# Fitting a nanobody to an acidic, partly hydrophobic site

The site on this DUF2283 domain-containing protein from Thermoproteota mixes acidic side chains, hydrophobic ones and exposed strand backbone. A binder has to cover the greasy surface without leaving charges or hydrogen-bonding groups buried and unpaired.

Target sequence: MSVKEYRVRDLDKVWFEYDKQNDILYINFGDSTEEADEEFLSENGDVAFRIKEGRIISIMIIGLSTKAGFTVL

Starting nanobody: EVQLVESGGGVVQPGGSLRLSCAASGFTFSKKALYWYRQAAGIERELIAAIFSDGKTYYVDSVKGRFTISRDNSENTMYLQMNSLRAEDTGLYYCARWYGWGRSSARRRSGLVSWGQGTLVTVSS

Predicted structure:
């Protein structure tokens, strides 16, 4: 397994959206209209990434409530 | 131009099976995540399954163990095998490609999600 170093741009423009129905947190950096070079899921199947030119431009956290230990009302 | 064309829908009895196909073109298919959504009458489209560039999959709880998403990169085609179908699975099924994640991203800019025309699945009880 190779370890890749990814960069983040536009941290002051980060925004979040929680999909309550599916328990998914979306994290986006800057304008989310950039075409990703690749979209892949972590080895554990619980975090996905959109990558553009070595930058993380979006993150999807699956099963957020279970990971953080809270109950969604 | 991105195109997604669903097929394989039909009428099936409860407990039956269907296999949906999504033929894709206009983007680097093997590098992108692809999604299946469904829409029951009067309800917004809901995500039901995703497949990522590495072949790993995600399913919502209501379809886990019954539905299997797969892809064939040589044919630029994604599939949804639906087993043990129930009346609540009735709806219009769409494949989708997202340029950004999250519903707000899709709503903020036209064209953030490419949708197919949909294929109808009817589970008669």
């Amino acid at each position: 397994m190779s370890v890749k170093e990814y960069r983040v741009r536009d941290l002051d423009k980060v925004w979040f959206e929680y999909d309550k129905q599916n328990d998914i947190l979306y994290i986006n950096f800057g304008d989310s209209t950039e075409e990703a070079d690749e979209e892949f899921l972590s080895e554990n199947g619980d975090v996905a990434f959109r990558i553009k030119e070595g930058r993380i431009i979006s993150i999807m956290i699956i099963g957020l409530s279970t990971k953080a230990g809270f109950t969604v009302l | 131009e991105v195109q997604l064309v669903e097929s394989g829908g039909g009428v099936v009895q409860p407990g039956g099976s269907l296999r949906l196909s999504c033929a894709a073109s206009g983007f680097t298919f093997s590098k992108k995540a692809l999604y299946w959504y469904r829409q029951a009458a009067g309800i917004e489209r809901e995500l039901i399954a995703a497949i990522f560039s590495d072949g790993k999959t995600y399913y919502v709880d209501s379809v886990k163990g019954r539905f299997t998403i797969s892809r064939d990169n040589s044919e630029n085609t994604m599939y949804l095998q639906m087993n043990s179908l129930r009346a609540e699975d009735t709806g219009l099924y769409y494949c989708a490609r997202w340029y950004g994640w999250g519903r707000s991203s899709a709503r903020r800019r036209s064209g953030l999600v490419s949708w197919g025309q949909g294929t109808l699945v009817t589970v008669s009880s």

All structures and outcomes here are computed rather than measured, so real binding may differ. Numbering runs sequentially along each chain and follows no antibody scheme. Every replacement is made in the binder, on the running best, which at first is the starting nanobody.

## Phe52→Met

Phe52 in CDR2 rests against target Phe40, Leu41 and Ala48. Does methionine make the binder less effective? Yes, predicted binding is weaker, and phenylalanine stays. No reliable pose emerges, but a rigid ring may cover this patch better than a flexible chain.

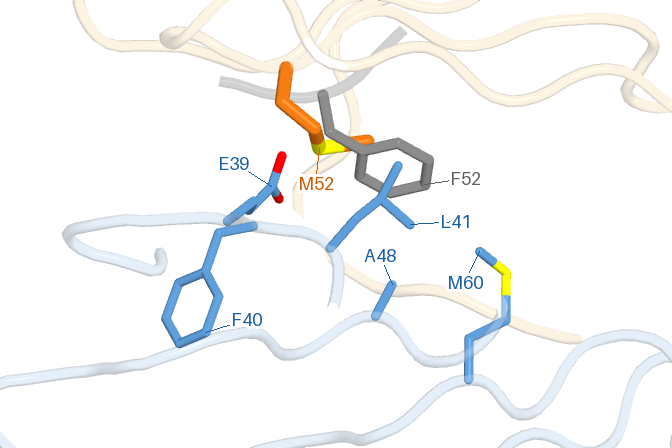
Phe52→Met near target Phe40, Leu41 and Ala48, with the old side chain gray, the new one orange and target residues blue. Throughout, dashed lines are the polar contacts of just the one model drawn; some don't hold up in repeat predictions, and the text doesn't count them.

## Trp98→Arg

Trp98 in CDR3 only grazes target Glu39. Is arginine tolerated without loss of affinity? Yes, and predicted affinity even improves, so Arg98 is carried forward. It brushes target Tyr26 and Glu39, while binder Ser53 gains packing against target Glu38. Positive charge probably suits these acidic surroundings.

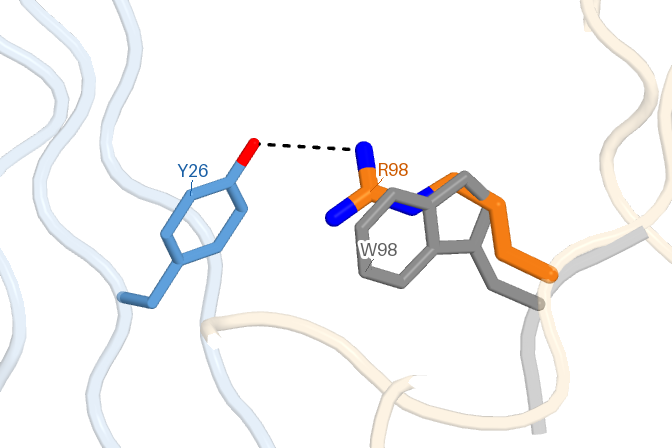
Trp98→Arg beside target Tyr26.

## Tyr99→Phe

Tyr99 in CDR3 hydrogen-bonds through its backbone to target Arg50. Does phenylalanine bring stronger binding? No, modelled binding roughly matches the running best, which keeps tyrosine. Phenylalanine preserves the bond and meets target Thr33, suggesting that the hydroxyl matters little.

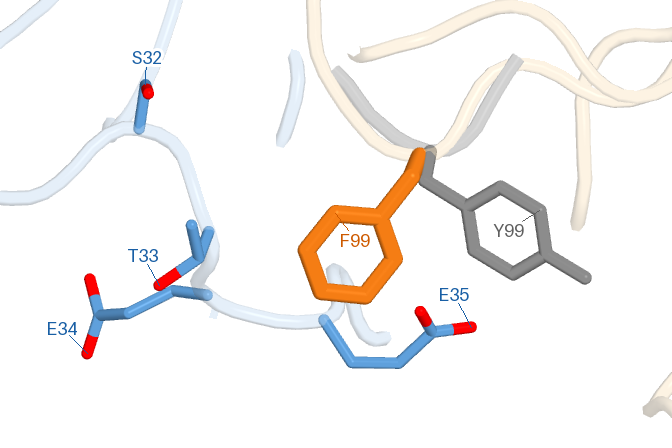
Tyr99→Phe near target Thr33 and Glu35.

## Ala33→Gly

Ala33 in CDR1 lies against target Glu39 and bonds to it through its backbone. Does glycine make the binder less effective? Yes, far less in the prediction, and alanine stays. The pose is too uncertain to interpret, though losing the methyl could cost both packing and rigidity.

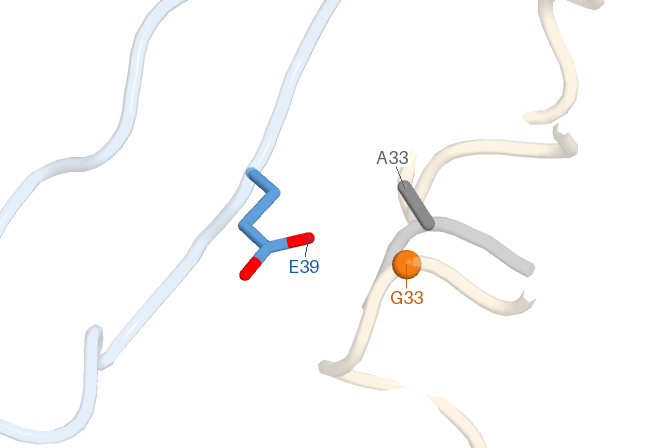
Ala33→Gly beside target Glu39.

## Arg98→Asp

Binder Arg98 lightly touches target Tyr26 and Glu39. Is aspartate tolerated? No, predicted affinity falls, and arginine remains. Aspartate gains a salt bridge to target Arg50 and a bond to the backbone of target Ala36, but sits near target Glu35 and Glu39. Repulsion probably outweighs the gains, and binder Lys31 and Ser53 also lose hydrogen bonds.

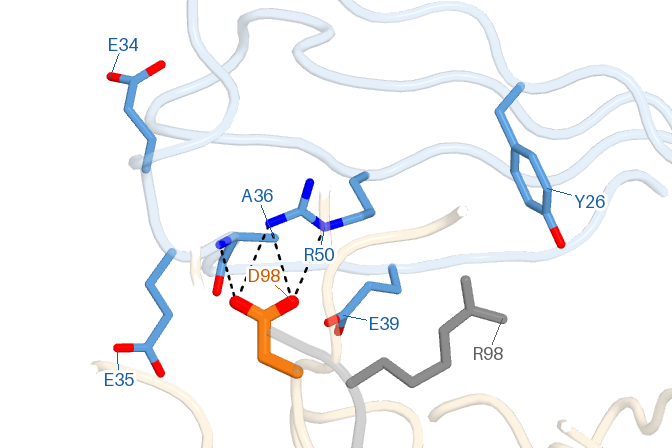
Arg98→Asp among target Glu35, Ala36, Glu39 and Arg50.

## Thr57→Gly

Thr57 in CDR2 scarcely reaches target Leu41. Does glycine bring stronger binding? Yes, stronger binding is predicted, and Gly57 joins the running best. Its contact stays marginal, and binder Lys56 loses its packing against target Ser42, so contacts do not explain the gain. Glycine may ease the local backbone conformation.

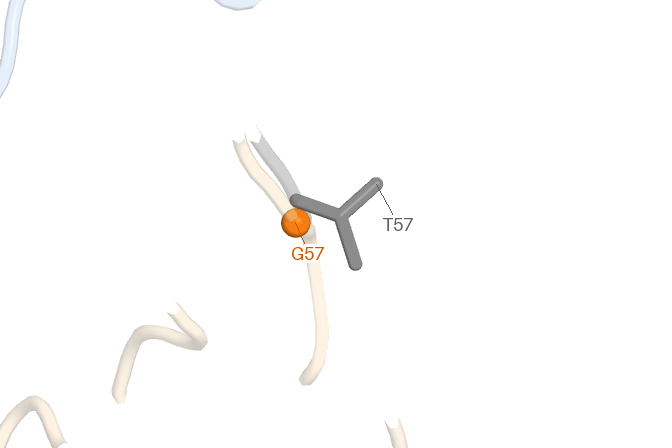
Thr57→Gly, with no target residue close enough to draw.

## Trp101→Ser

Trp101 in CDR3 nestles among target Tyr26, Ala48, Phe49, Arg50, Ser58, Ile59 and Met60, its backbone bonding to target Asn28. Does serine make the binder less effective? Yes, computed binding is far weaker, and tryptophan stays. Serine instead touches Asn28 and bonds to the backbone of target Ser32. It is presumably too small and polar to fill the pocket.

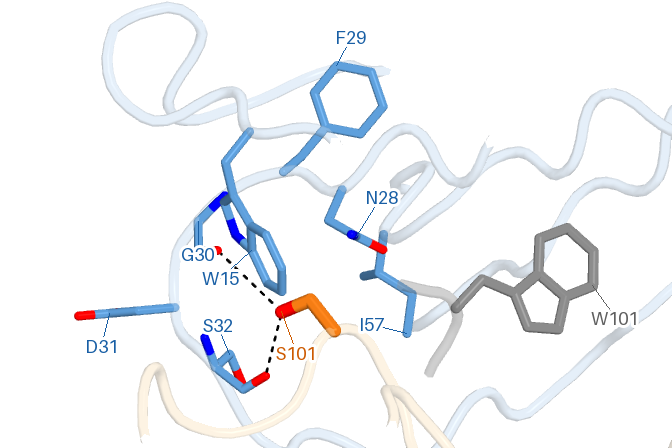
Trp101→Ser near target Asn28 and Ser32, with the old binder laid onto the new pose.

## Ala33→Gly alongside Gly57

With Gly57 in place, binder Ala33 still packs against and bonds to target Glu39. Is glycine tolerated in this setting? No, predicted affinity drops, so alanine remains. The backbone bond survives while the packing disappears, which points to a useful role for the methyl group.

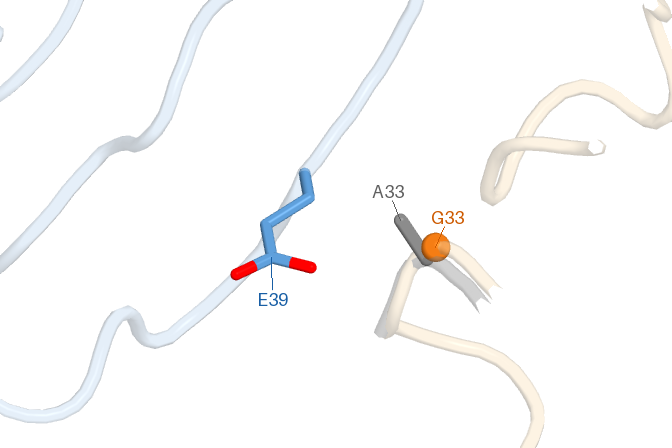
Ala33→Gly next to target Glu39.

## Ser53→Tyr

Ser53 in CDR2 touches target Glu38 and hydrogen-bonds to it and to the backbone of target Glu39. Does tyrosine bring stronger binding? No, modelled binding weakens, and serine stays. Tyrosine reaches target Phe40 and keeps the backbone pairing, but the new packing apparently cannot repay the lost bonds of serine's hydroxyl.

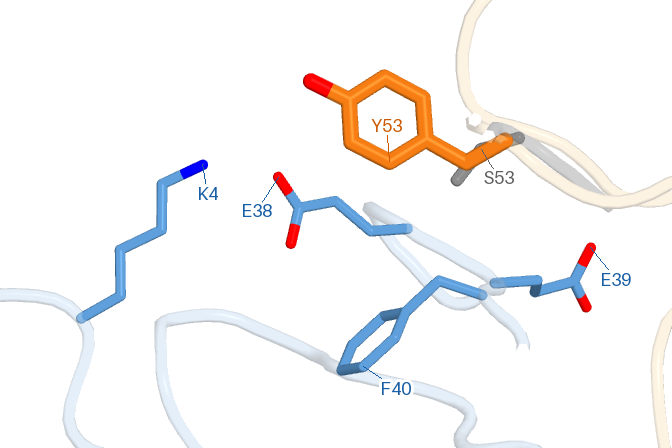
Ser53→Tyr near target Glu38, Glu39 and Phe40.

## Lys56→Asn

Lys56 in CDR2 lies along target Leu41 and Glu43. Does asparagine make the binder less effective? No, it is predicted to be about equally effective, and the running best keeps lysine. Asparagine retains only the Leu41 contact, so a charge near Glu43 seems dispensable.

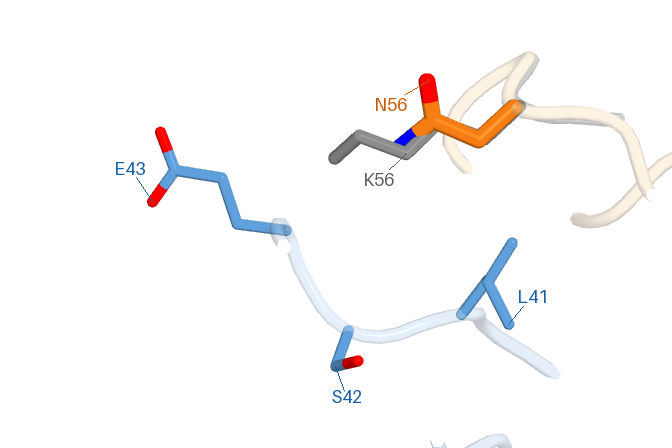
Lys56→Asn beside target Leu41, Ser42 and Glu43.

## Lys31→Asn

Lys31 in CDR1 leans on target Glu38 and pairs backbone to backbone with target Glu39. Is asparagine tolerated? No, computed affinity is lower, and lysine stays. Asparagine keeps these contacts and bonds to the backbone of target Asp37, but binder Ser53 loses its hold on Glu38. That loss, or the missing positive charge, may be responsible.

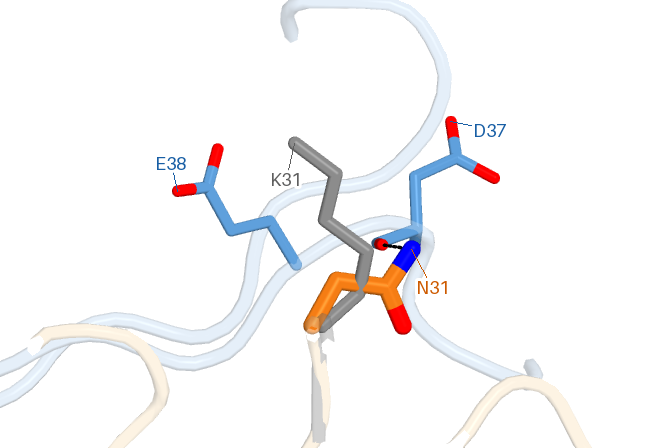
Lys31→Asn near target Asp37 and Glu38.

## Ser53→His

Binder Ser53 offers its hydroxyl to target Glu38 and the backbone of target Glu39. Does histidine bring stronger binding? No, binding is expected to weaken, and serine remains. Like tyrosine, histidine meets target Phe40 and keeps the backbone pairing but loses the side-chain bonds. A short hydroxyl seems to fit better than either ring.

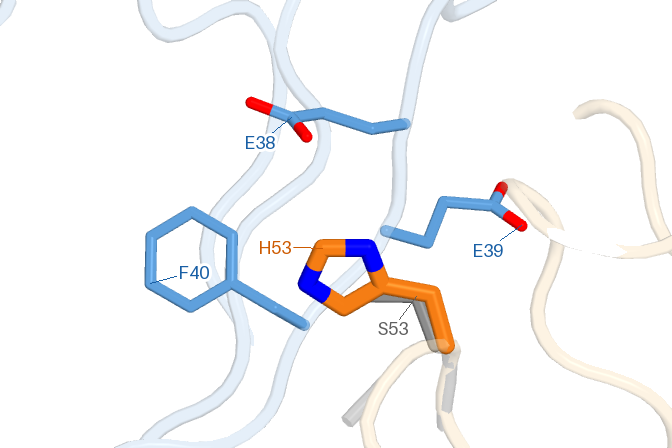
Ser53→His beside target Glu38, Glu39 and Phe40.

## Gly102→Ser

Gly102 in CDR3 skims target Glu17 and Tyr26. Does serine make the binder less effective? Yes, predicted binding is far weaker, and glycine stays. Serine grazes target Trp15 in a shifted pose, where binder Lys32 loses its salt bridge to target Glu35 and binder Tyr58 leaves target Ile24. The loop may need glycine's small size or backbone freedom.

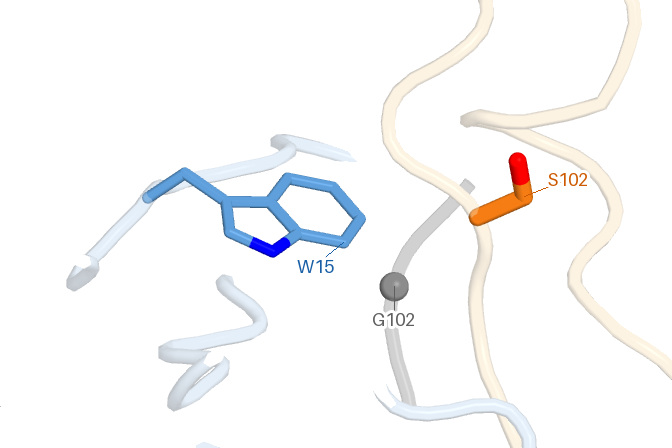
Gly102→Ser near target Trp15, with the old binder laid onto the new pose.

## Trp101→Tyr

Binder Trp101 occupies the pocket that includes target Tyr26, Phe49 and Met60. Is tyrosine tolerated? No, modelled affinity falls steeply, and tryptophan remains. Tyrosine rests against target Asn28 and gives up the pocket contacts and backbone bond. Aromatic character alone seems insufficient without the size and shape of the indole.

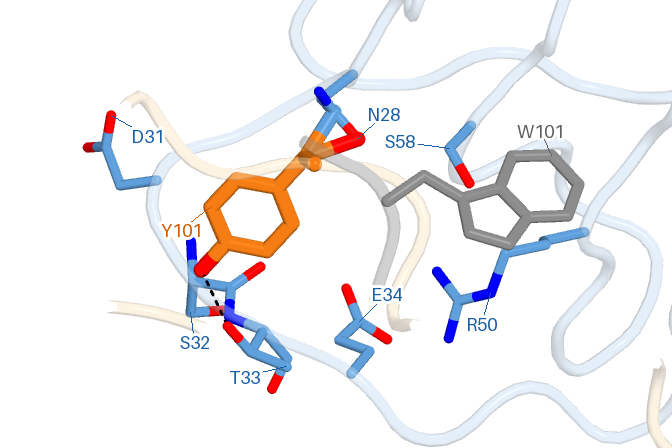
Trp101→Tyr near target Asn28, Arg50 and Ser58.

## Arg98→Phe

In the running best, Arg98 now hydrogen-bonds to target Tyr26. Does phenylalanine bring stronger binding? No, predicted binding weakens, and arginine stays. The ring loses that bond and only brushes target Glu39. Together with tryptophan and aspartate, this variant suggests a preference for a positively charged hydrogen-bond donor.

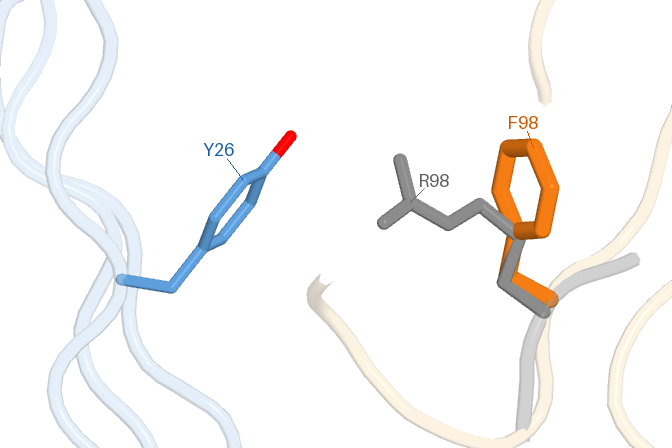
Arg98→Phe beside target Tyr26.

## Arg103→Gly

Arg103 in CDR3 bonds through its backbone to target Glu17. Does glycine make the binder less effective? No, it is predicted to be more effective, and Gly103 is carried forward. The bond persists, and binder Arg109 gains packing against target Thr33. Shedding the long side chain may let the loop settle better.

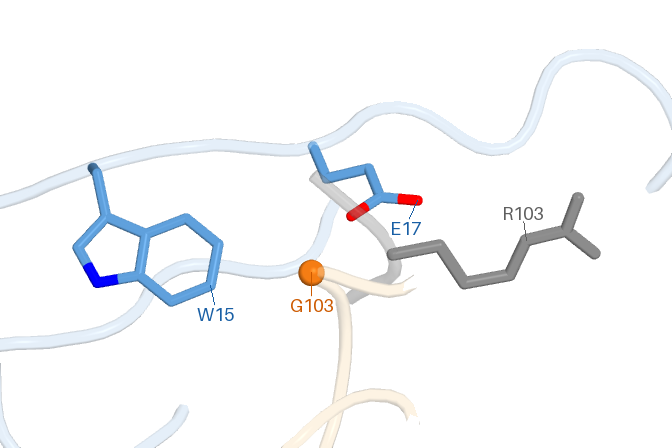
Arg103→Gly near target Trp15 and Glu17.

## Lys56→Leu

Binder Lys56 now rests only on target Leu41. Is leucine tolerated? Yes, with computed affinity essentially unchanged, so the running best keeps lysine. Leucine touches target Leu41 and Glu43, and binder Asp54 gains a bond to the Leu41 backbone. As with asparagine, the position appears permissive.

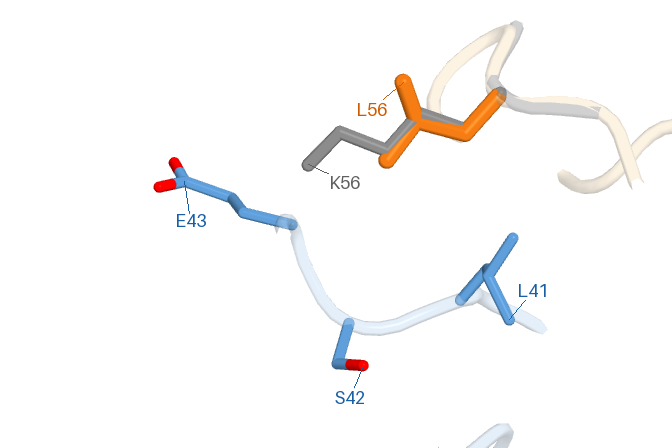
Lys56→Leu beside target Leu41, Ser42 and Glu43.

## Gly57→Thr

Binder Gly57 makes glancing contact with target Leu41. Does restoring threonine bring stronger binding? No, predicted binding weakens greatly, and glycine stays. Threonine's own contact is just as slight, but binder Lys31 loses target Glu38 and Glu39, and binder Phe52 loses target Met60. The effect is probably indirect, through the seating of the loops.

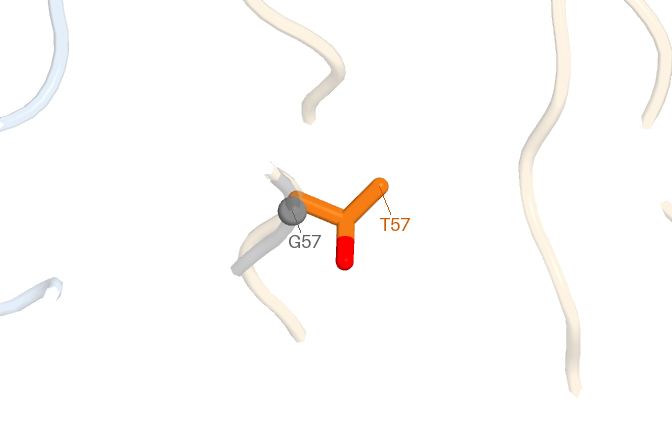
Gly57→Thr, with no target residue near enough to show.

## Gly100→Asp

Gly100 in CDR3 just reaches target Arg50. Does aspartate make the binder less effective? Yes, modelled binding is weaker, and glycine remains. Aspartate only grazes target Ser32 and Arg50, while the losses include the salt bridge from binder Arg97 to target Glu35. Added bulk or negative charge may unsettle the loop.

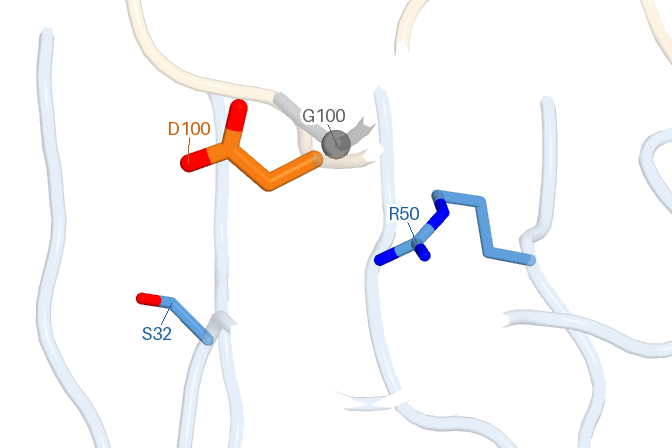
Gly100→Asp near target Ser32 and Arg50.

## Thr57→Gly + Trp98→Arg + Arg103→Gly

The best design overall carries these three replacements. It is predicted to bind far better than the start, with moderate confidence in the modelled interface.

Final sequence: EVQLVESGGGVVQPGGSLRLSCAASGFTFSKKALYWYRQAAGIERELIAAIFSDGKGYYVDSVKGRFTISRDNSENTMYLQMNSLRAEDTGLYYCARRYGWGGSSARRRSGLVSWGQGTLVTVSS

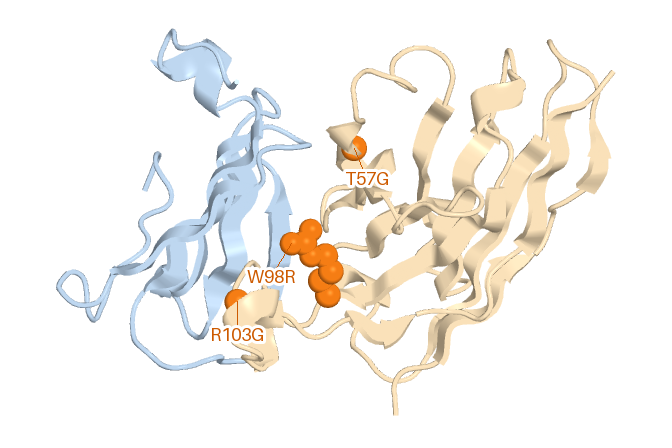
The whole final complex, with the target pale blue, the binder pale orange and the side chains that differ from the start as orange spheres.

## What this target wants

The predictions favor a binder anchored by large hydrophobic rings: Trp101 in the pocket around target Tyr26, Phe49 and Met60, and Phe52 against target Phe40 and Leu41. Binder Lys31, Ala33 and Ser53 hold the target strand at Glu38 and Glu39 through backbone bonds, supported respectively by a long positive side chain, a methyl and a small hydroxyl.

Arginine is favored at binder position 98, and binder Lys32 and Arg97 pair with target Glu35, although neither is varied. Glycine is preferred at binder positions 57, 100, 102 and 103, probably for loop shape. Position 56 accepts varied chemistry, and position 99 takes tyrosine or phenylalanine.

The predictions argue against shrinking the binder's anchors or Ala33, placing rings at 53, adding acids at 98 or 100, and giving side chains to the favored glycines.